# Side-chain chemistry at a nanobody interface with a PadR domain protein

A site that mixes exposed hydrocarbon with charged side chains asks a binder to cover the former without stranding the latter away from water. Here that problem is posed by the helices and loops of a transcription regulator PadR N-terminal domain-containing protein from the Cyanobacteriota/Melainabacteria group. All structures and binding outcomes are computed; none is measured.

Target sequence: MTELLILAILLNGEYTIYKIKQKIENNFSVFLSASFGSIHPAMKKLEKNGYISAKRKMSSGGQKSSTYSITIEGKEHFKKLMTSEINESPTYSNQLINIKMMLLDLLDENLRKNTINLIKKYYEIHLLTARELLETLKASSAKEKERNFFQITHLKNYTDNISRELNRIQGLS

Starting nanobody sequence: QVQLQESGGGLVQPGGSLRLSCAASGSIFFIRRMGWYRQPPGKQREWVATITILGTAKYADSVKGRFAISRDNAKNTVYLQMNDLKPEDTAVYYCNAERRRGESWGQGTQVTVSS

A model of the two together, with the target as the first chain:
């Protein structure tokens, strides 16, 4: 997820690690929190693999700084990450979907359609899973349904929201 | 908001070459496409070439094989290499940046192809 965001930011310029963190915070803080503890290892991995390159510079105060740029290989890796299947934990997958949705504007038409279809597949499977749980709870005794009132109400709203989101996504392709 | 600055226009003889540049500045995150349009004298503005942030280029039929669009992501700059120029290529060339909601235009640069 962090590698994907770094590559996306570097498609629009060359930046220091501090600027990259700032841009992640300014554009994606609703969906995730950025830290140097996650950004720094991701930057090292991307550089080692040749997806980004650094120009190192010493400031007048003796501090080292680097500006980073995306490479041709980095652009291809960005496309690969955007079109990867979504098969993670529900928490991570939901964050990843939100990030991919925010980045759809960067994709050419065919890649965007592919990414949308993968997101649709995830929501279709997720909706079926949630509906099965809801039907199990609704098949309970009246006394058990009373105990589970908030579970049933929440799952009902949750499945309705997934259904609405899926309909919106279907209208995008 | 995005500001676009064109450069590289001028006067050239038929068969000559020019390279136009367009630098984007301001709030440039998520620019989907950049490209070039032109307005010949007394005619409507027409599309010339576009390039996506990922490097996919498309061209109008009238310029295919003669013009090449390219993008420097680090500099947020788009270039139009125009080769084998013809009098029909005479126009004001405008840079365009397409965003999710709306688009930005440069002020234009004059290209004149004449003997």
């Amino acid at each position: 997820m962090t590698e994907l965001l770094i590559l996306a930011i570097l498609l629009n310029g060359e930046y220091t690690i501090y600027k990259i963190k700032q841009k992640i915070e300014n554009n994606f803080s609703v969906f995730l929190s950025a830290s140097f503890g996650s950004i720094h290892p991701a930057m090292k991995k991307l550089e080692k693999n040749g997806y980004i390159s650094a120009k190192r510079k010493m400031s007048s105060g003796g501090q080292k700084s680097s500006t980073y740029s995306i490479t041709i290989e980095g652009k291809e890796h960005f496309k690969k990450l955007m079109t990867s299947e979504i098969n993670e934990s529900p928490t991570y997958s939901n964050q990843l979907i939100n990030i991919k949705m925010m980045l759809l504007d960067l994709l050419d038409e065919n890649l965007r359609k592919n990414t949308i279809n993968l997101i649709k597949k995830y929501y279709e499977i997720h909706l079926l899973t949630a509906r099965e749980l809801l039907e199990t709870l609704k098949a309970s005794s009246a006394k058990e349904k009373e105990r589970n009132f908030f579970q049933i109400t929440h799952l009902k709203n949750y499945t309705d929201n997934i259904s609405r989101e899926l309909n919106r996504i279907q209208g995008l392709s | 908001q995005v500001q676009l600055q064109e450069s590289g226009g001028g006067l050239v003889q038929p068969g000559g070459s020019l390279r136009l540049s367009c630098a984007a500045s301001g709030s440039i995150f998520f620019i989907r496409r950049m490209g070039w349009y032109r307005q010949p004298p007394g005619k409507q503005r027409e599309w010339v070439a576009t390039i996506t942030i990922l490097g996919t280029a498309k061209y109008a039929d009238s310029v295919k094989g003669r013009f090449a669009i390219s993008r420097d992501n680090a500099k947020n700059t788009v270039y139009l290499q125009m080769n084998d120029l013809k009098p029909e290529d005479t126009a004001v060339y405008y840079c365009n940046a397409e965003r999710r909601r709306g688009e930005s235009w440069g002020q234009g640069t004059q290209v004149t192809v004449s003997s």

Numbering is sequential along each chain and follows no antibody scheme. All mutations are in the binder, and each mutant is built from and compared with the best design so far, called the reference.

## 1. Thr56→Asp

Thr56→Asp in CDR2 appears to impair predicted binding severely. Threonine hydrogen-bonds to target Asp108, whereas the mutant has no reliable docking position. Facing that carboxylate with another plausibly replaces attraction with repulsion.

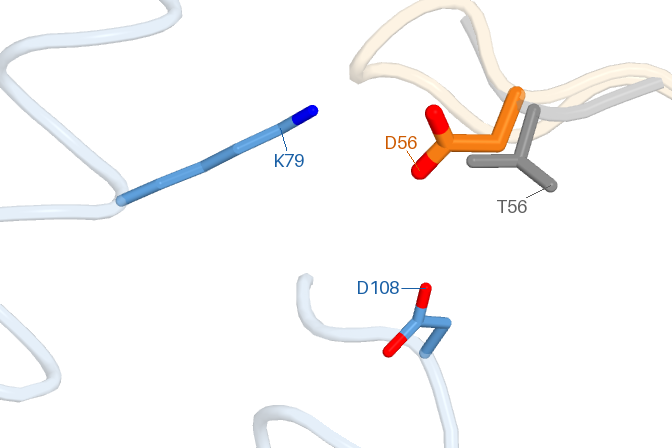
Thr56→Asp, with the old side chain gray, the new one orange, and target Lys79 and Asp108 blue. Each close-up shows one of several predicted models, with close polar atoms joined by dashes; the text goes by what most predictions agree on, which may be fewer bonds.

## 2. Phe29→Leu and Thr56→Asp

If Phe29→Leu and Thr56→Asp are applied together, binding is predicted to fall sharply. Phe29, in CDR1, rests against target Ile9, Asn12, Asn27 and Phe28; the mutant's contacts are uncertain. Asp56 alone produces a large loss, so little can be inferred about leucine.

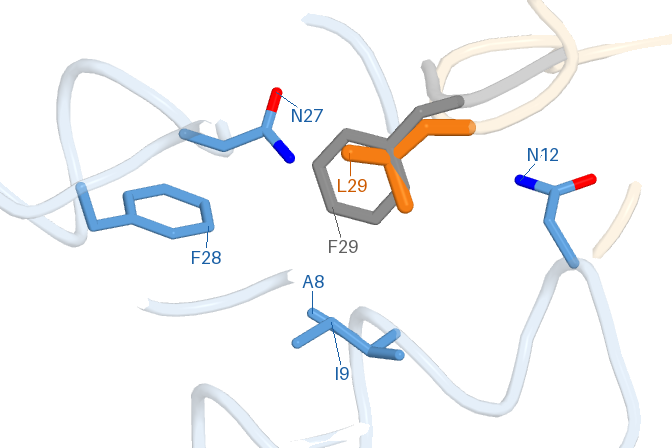
Phe29→Leu beside target Ile9, Asn12, Asn27 and Phe28.

## 3. Thr52→Val and Ile53→Phe

With Thr52→Val and Ile53→Phe in CDR2, the binder's modelled hold loosens greatly. Valine lacks the hydroxyl through which Thr52 can bond to target Asp108, while phenylalanine adds bulk where Ile53 meets target Leu11 and Leu106. No dependable complex emerges, and either mutation could be responsible.

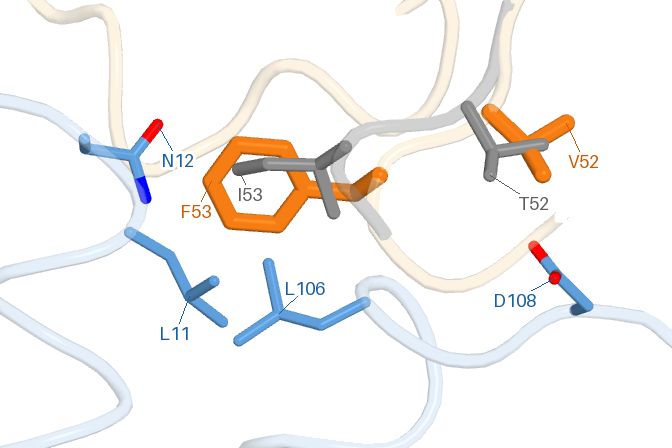
Thr52→Val and Ile53→Phe laid onto the reference pose, near target Leu11, Leu106 and Asp108.

## 4. Phe30→Val

Phe30→Val in CDR1 appears to weaken computed binding. Phe30 only grazes target Asn12, Met102 and Leu106, yet the mutant cannot be placed with confidence. Such light contacts do not explain the loss; the ring may help shape its loop.

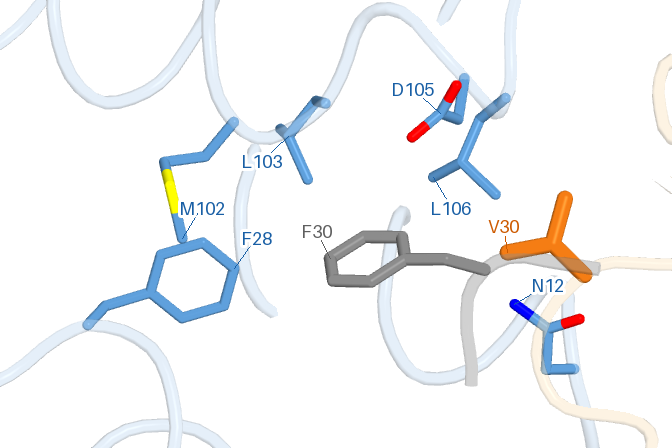
Phe30→Val among target Asn12, Phe28, Met102 and Leu106.

## 5. Ile53→Trp

If Ile53→Trp is introduced, expected binding drops steeply. Isoleucine fits against target Leu11 and Leu106, while tryptophan leaves the binding geometry unresolved. Together with mutant 3, this suggests too little room for an aromatic ring.

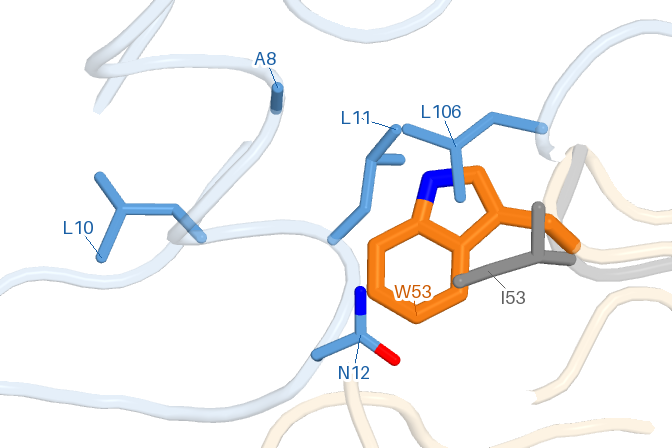
Ile53→Trp superimposed on the reference pose, near target Leu11, Asn12 and Leu106.

## 6. Thr52→Ile

Provided Thr52→Ile is present, the binder's hold is predicted to loosen greatly. Threonine both touches and hydrogen-bonds to target Asp108; the mutant finds no convincing placement. Isoleucine, like valine, keeps the branching but lacks the hydroxyl, suggesting that this acid needs a polar neighbour.

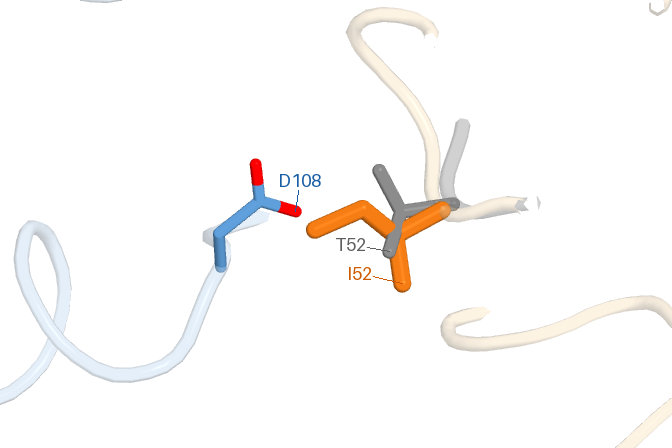
Thr52→Ile laid onto the reference pose beside target Asp108.

## 7. Phe29→Leu and Gly55→Asp

Phe29→Leu with Gly55→Asp appears to impair modelled binding. The first removes a ring lying against target Ile9 and Phe28. The second adds charge and restricts the backbone at a CDR2 position with no steady target contact. Without a trustworthy mutant structure, the contacts cannot identify the cause.

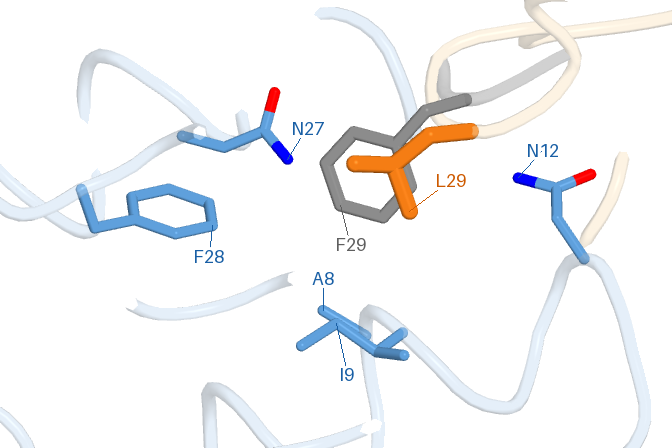
Phe29→Leu near target Ala8, Ile9, Asn27 and Phe28.

## 8. Phe29→Val

If Phe29→Val is applied, predicted binding stays about level. Valine keeps contact with target Ile9 but loses target Asn27 and Phe28. The backbones of binder Ile28 and Val29 now hydrogen-bond to target Asn12, while binder Asn76 loses its bond there, and binder Phe30 reaches target Asn27. Gains and losses seemingly cancel, and the starting design remains the reference.

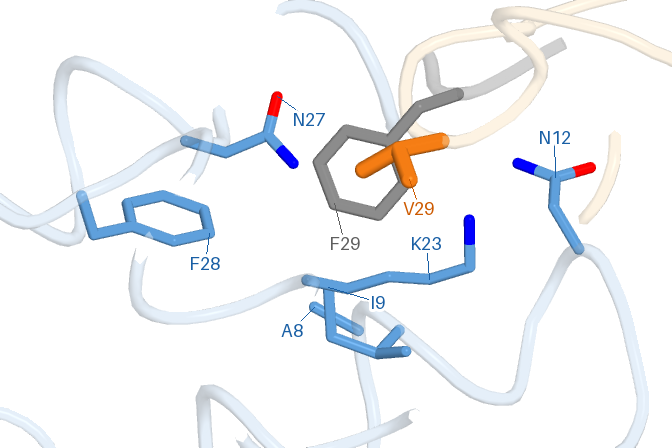
Phe29→Val beside target Ile9, Asn12, Asn27 and Phe28.

## 9. Phe29→Leu and Leu54→Phe

With Phe29→Leu and Leu54→Phe present, the computed hold tightens. Leu29 touches target Ile9 and Asn27, and the backbones of binder Ile28, Leu29 and Ile31 hydrogen-bond to target Asn12. A smaller side chain may let CDR1 settle around that amide.

In CDR2, Phe54 retains target Leu11, Phe78 and Lys79 but loses Leu107, while binder Thr52 and Thr56 release target Asp108. Neither mutation is tested alone, and both enter the reference.

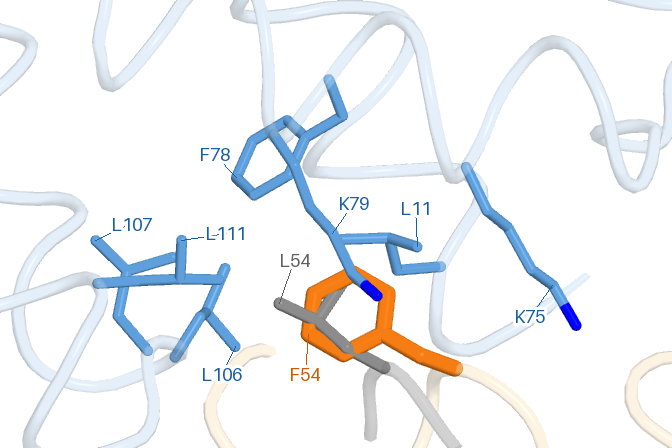
Leu54→Phe among target Leu11, Phe78, Lys79 and Leu107.

## 10. Ile31→Trp and Phe54→His

Ile31→Trp with Phe54→His appears to damage predicted binding badly. Tryptophan may distort CDR1 where the Ile31 backbone bonds to target Asn12, and histidine brings polarity to the patch formed by target Leu11, Phe78 and Lys79. The mutant's placement is uncertain, and the effects cannot be separated.

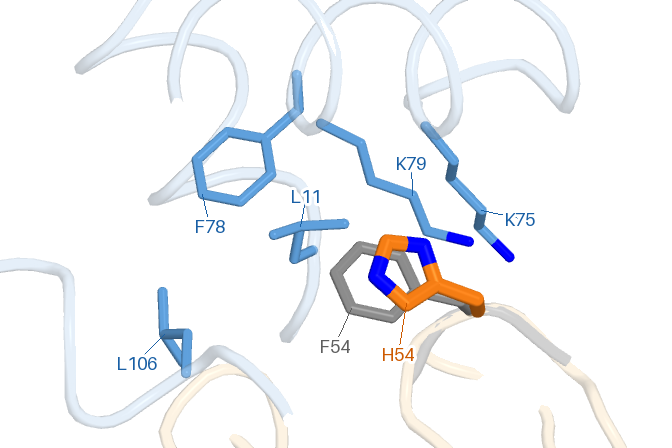
Phe54→His superimposed on the reference pose, near target Leu11, Phe78 and Lys79.

## 11. Ile31→Tyr and Phe54→Leu

If Ile31→Tyr and Phe54→Leu are applied, binding is expected to fall sharply. No reliable complex is obtained. Leu54 sits against target Leu11 and Phe78 in the starting design, so suspicion falls on tyrosine, whose bulk could disturb the backbone bond to target Asn12.

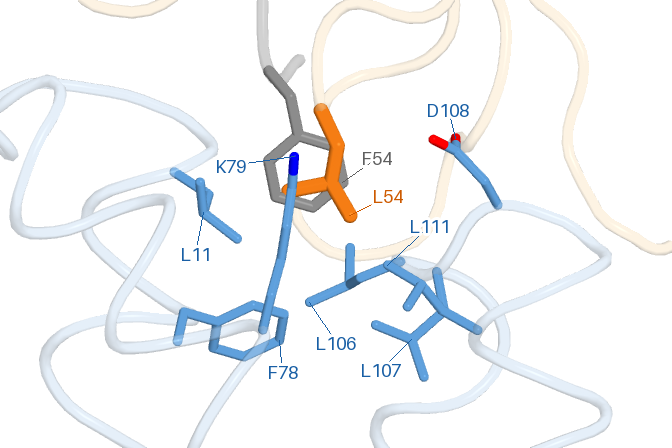
Phe54→Leu beside target Leu11, Phe78, Lys79 and Leu107.

## 12. Phe54→Leu and Gly102→Ala

Provided Phe54→Leu and Gly102→Ala are present, the modelled hold is essentially unchanged. Leu54 regains target Leu107 and binder Thr52 recovers its bond to target Asp108, but framework Asn73 loses bonds to the target backbone. CDR3 position 102 makes no steady contact either way. Leucine thus seems adequate at 54, further implicating Tyr31 in mutant 11. Neither mutation is kept.

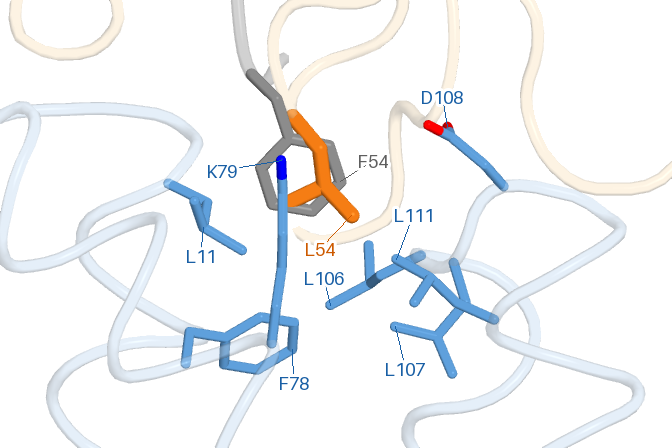
Phe54→Leu near target Leu11, Phe78, Leu107 and Asp108.

## 13. Ile53→Val and Gly55→Asp

Ile53→Val with Gly55→Asp appears to improve predicted binding. Val53 keeps target Leu11, gives up Leu106 and gains a backbone hydrogen bond to target Lys75, with which Asp55 forms a salt bridge. Binder Phe30 shifts from target Leu106 to Phe28.

Engaging the lysine plausibly drives the gain, although Asp55 also occurs in the unfavorable mutant 7 and may depend on its neighbours. Both mutations join the reference.

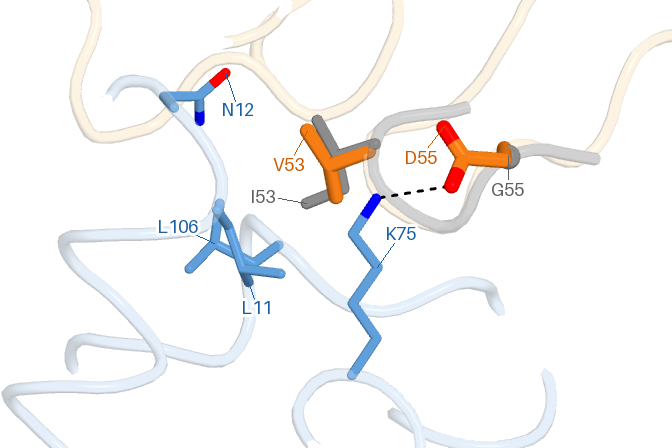
Ile53→Val and Gly55→Asp beside target Leu11, Lys75 and Leu106.

## 14. Arg100→Tyr

If Arg100→Tyr is applied in CDR3, computed binding stays roughly flat. Both side chains touch target Asp105 and Arg112. Tyrosine removes a positive charge near that arginine but loses a hydrogen bond to the backbone of target Ser173, possibly an even trade. The reference stands.

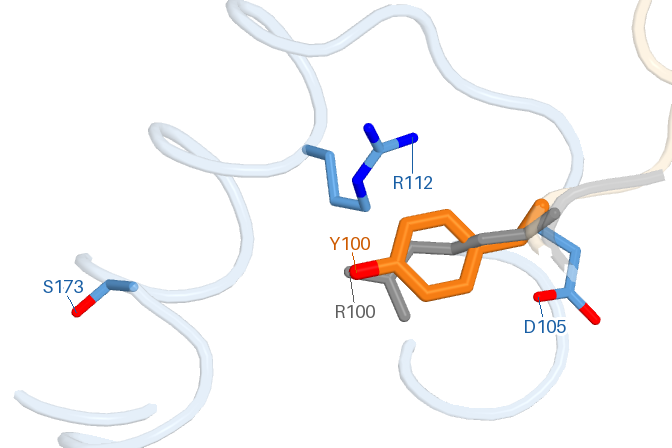
Arg100→Tyr near target Asp105, Arg112 and Ser173.

## 15. Phe30→Asn and Phe54→Val

With Phe30→Asn and Phe54→Val present, the predicted hold loosens greatly. Phe30 covers target Phe28 and Met102, and Phe54 covers target Leu11, Lys75, Phe78 and Lys79. The mutant has no well-defined pose. A polar amide and a short branched side chain probably bury these surfaces poorly, but their separate contributions are unknown.

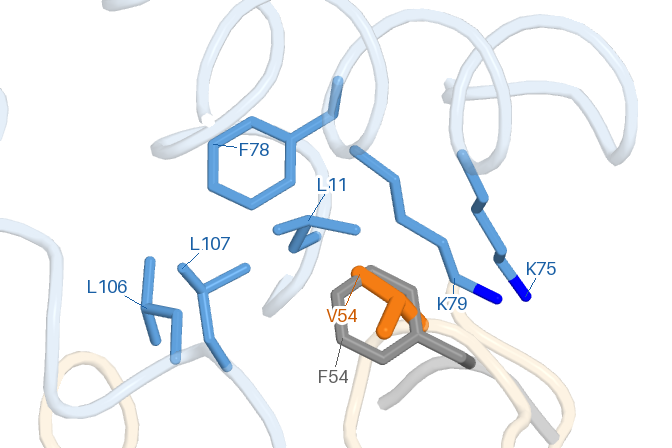
Phe54→Val among target Leu11, Lys75, Phe78 and Lys79.

## 16. Arg100→Gly

Arg100→Gly appears to strengthen modelled binding. Glycine merely brushes target Asp105 and puts no charge near target Arg112, while binder Phe30 gains contact with target Asp105 and Leu106. Since tyrosine removes the same charge without benefit, reduced bulk or added flexibility probably contributes. Gly100 enters the reference.

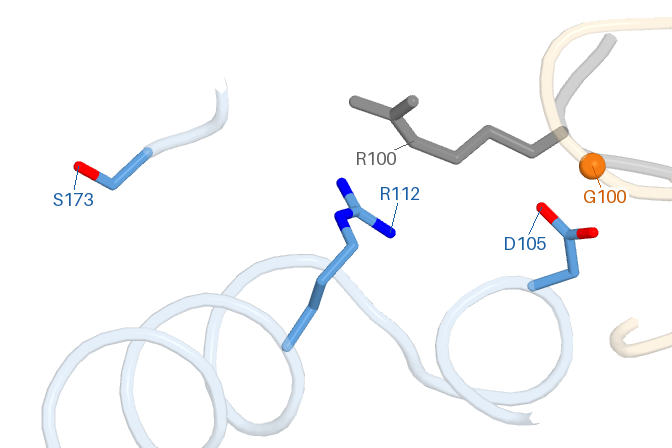
Arg100→Gly beside target Asp105, Arg112 and Ser173.

## 17. Arg32→Ser

If Arg32→Ser is applied in CDR1, binding is predicted to stay about the same. Serine preserves contact with target Leu106 and removes a like charge near target Arg112, but binder Phe30 loses target Asp105. These effects may offset each other, and Arg32 is retained.

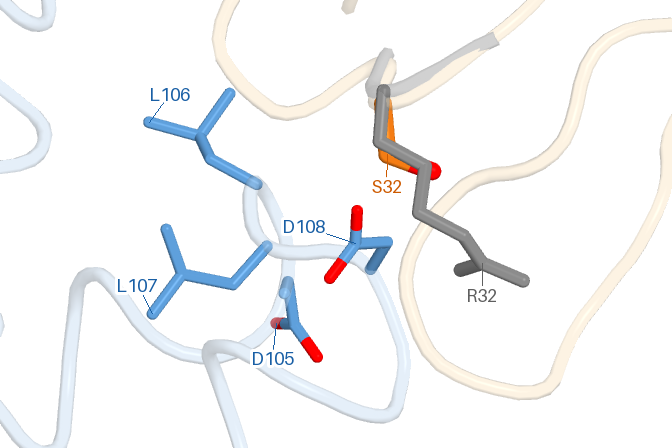
Arg32→Ser near target Asp105, Leu106, Leu107 and Asp108.

## The resulting design and the target's preferences

Mutant 16 is the best design overall, carrying Phe29→Leu, Ile53→Val, Leu54→Phe, Gly55→Asp and Arg100→Gly. Its interface is confidently modelled, and its predicted binding is far better than that of the starting nanobody.

Final sequence: QVQLQESGGGLVQPGGSLRLSCAASGSILFIRRMGWYRQPPGKQREWVATITVFDTAKYADSVKGRFAISRDNAKNTVYLQMNDLKPEDTAVYYCNAERGRGESWGQGTQVTVSS

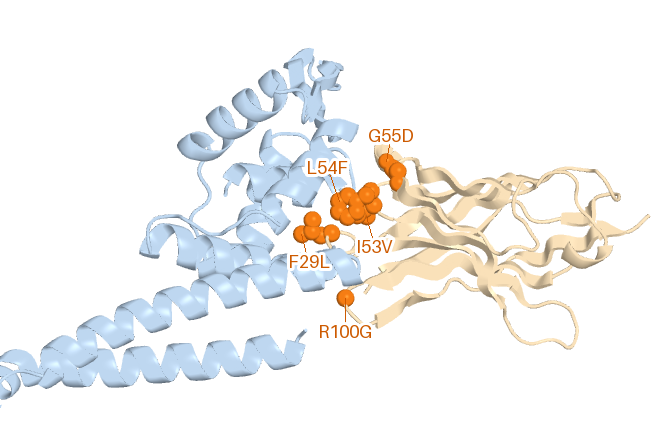
The final complex, with the target pale blue, the binder pale orange and side chains differing from the start as orange spheres.

The predictions favor an interface carried by CDR1 and CDR2, supported by hydrogen bonds from framework Arg71 and Asn73 to the target backbone. In CDR1, they favor leucine at 29, phenylalanine at 30 and a backbone able to bond to target Asn12. In CDR2, they favor a compact aliphatic residue at 53, phenylalanine or leucine at 54 against target Leu11 and Phe78, and, alongside Val53 and Phe54, aspartate at 55 facing target Lys75. Glycine is preferred at 100.

They argue against replacing Thr52 with a nonpolar residue, placing an acid at 56 beside target Asp108, shrinking Phe30 or putting an aromatic ring at 53. Aromatics at 31, and histidine or valine at 54, also look unfavorable, though that evidence comes only from paired mutations.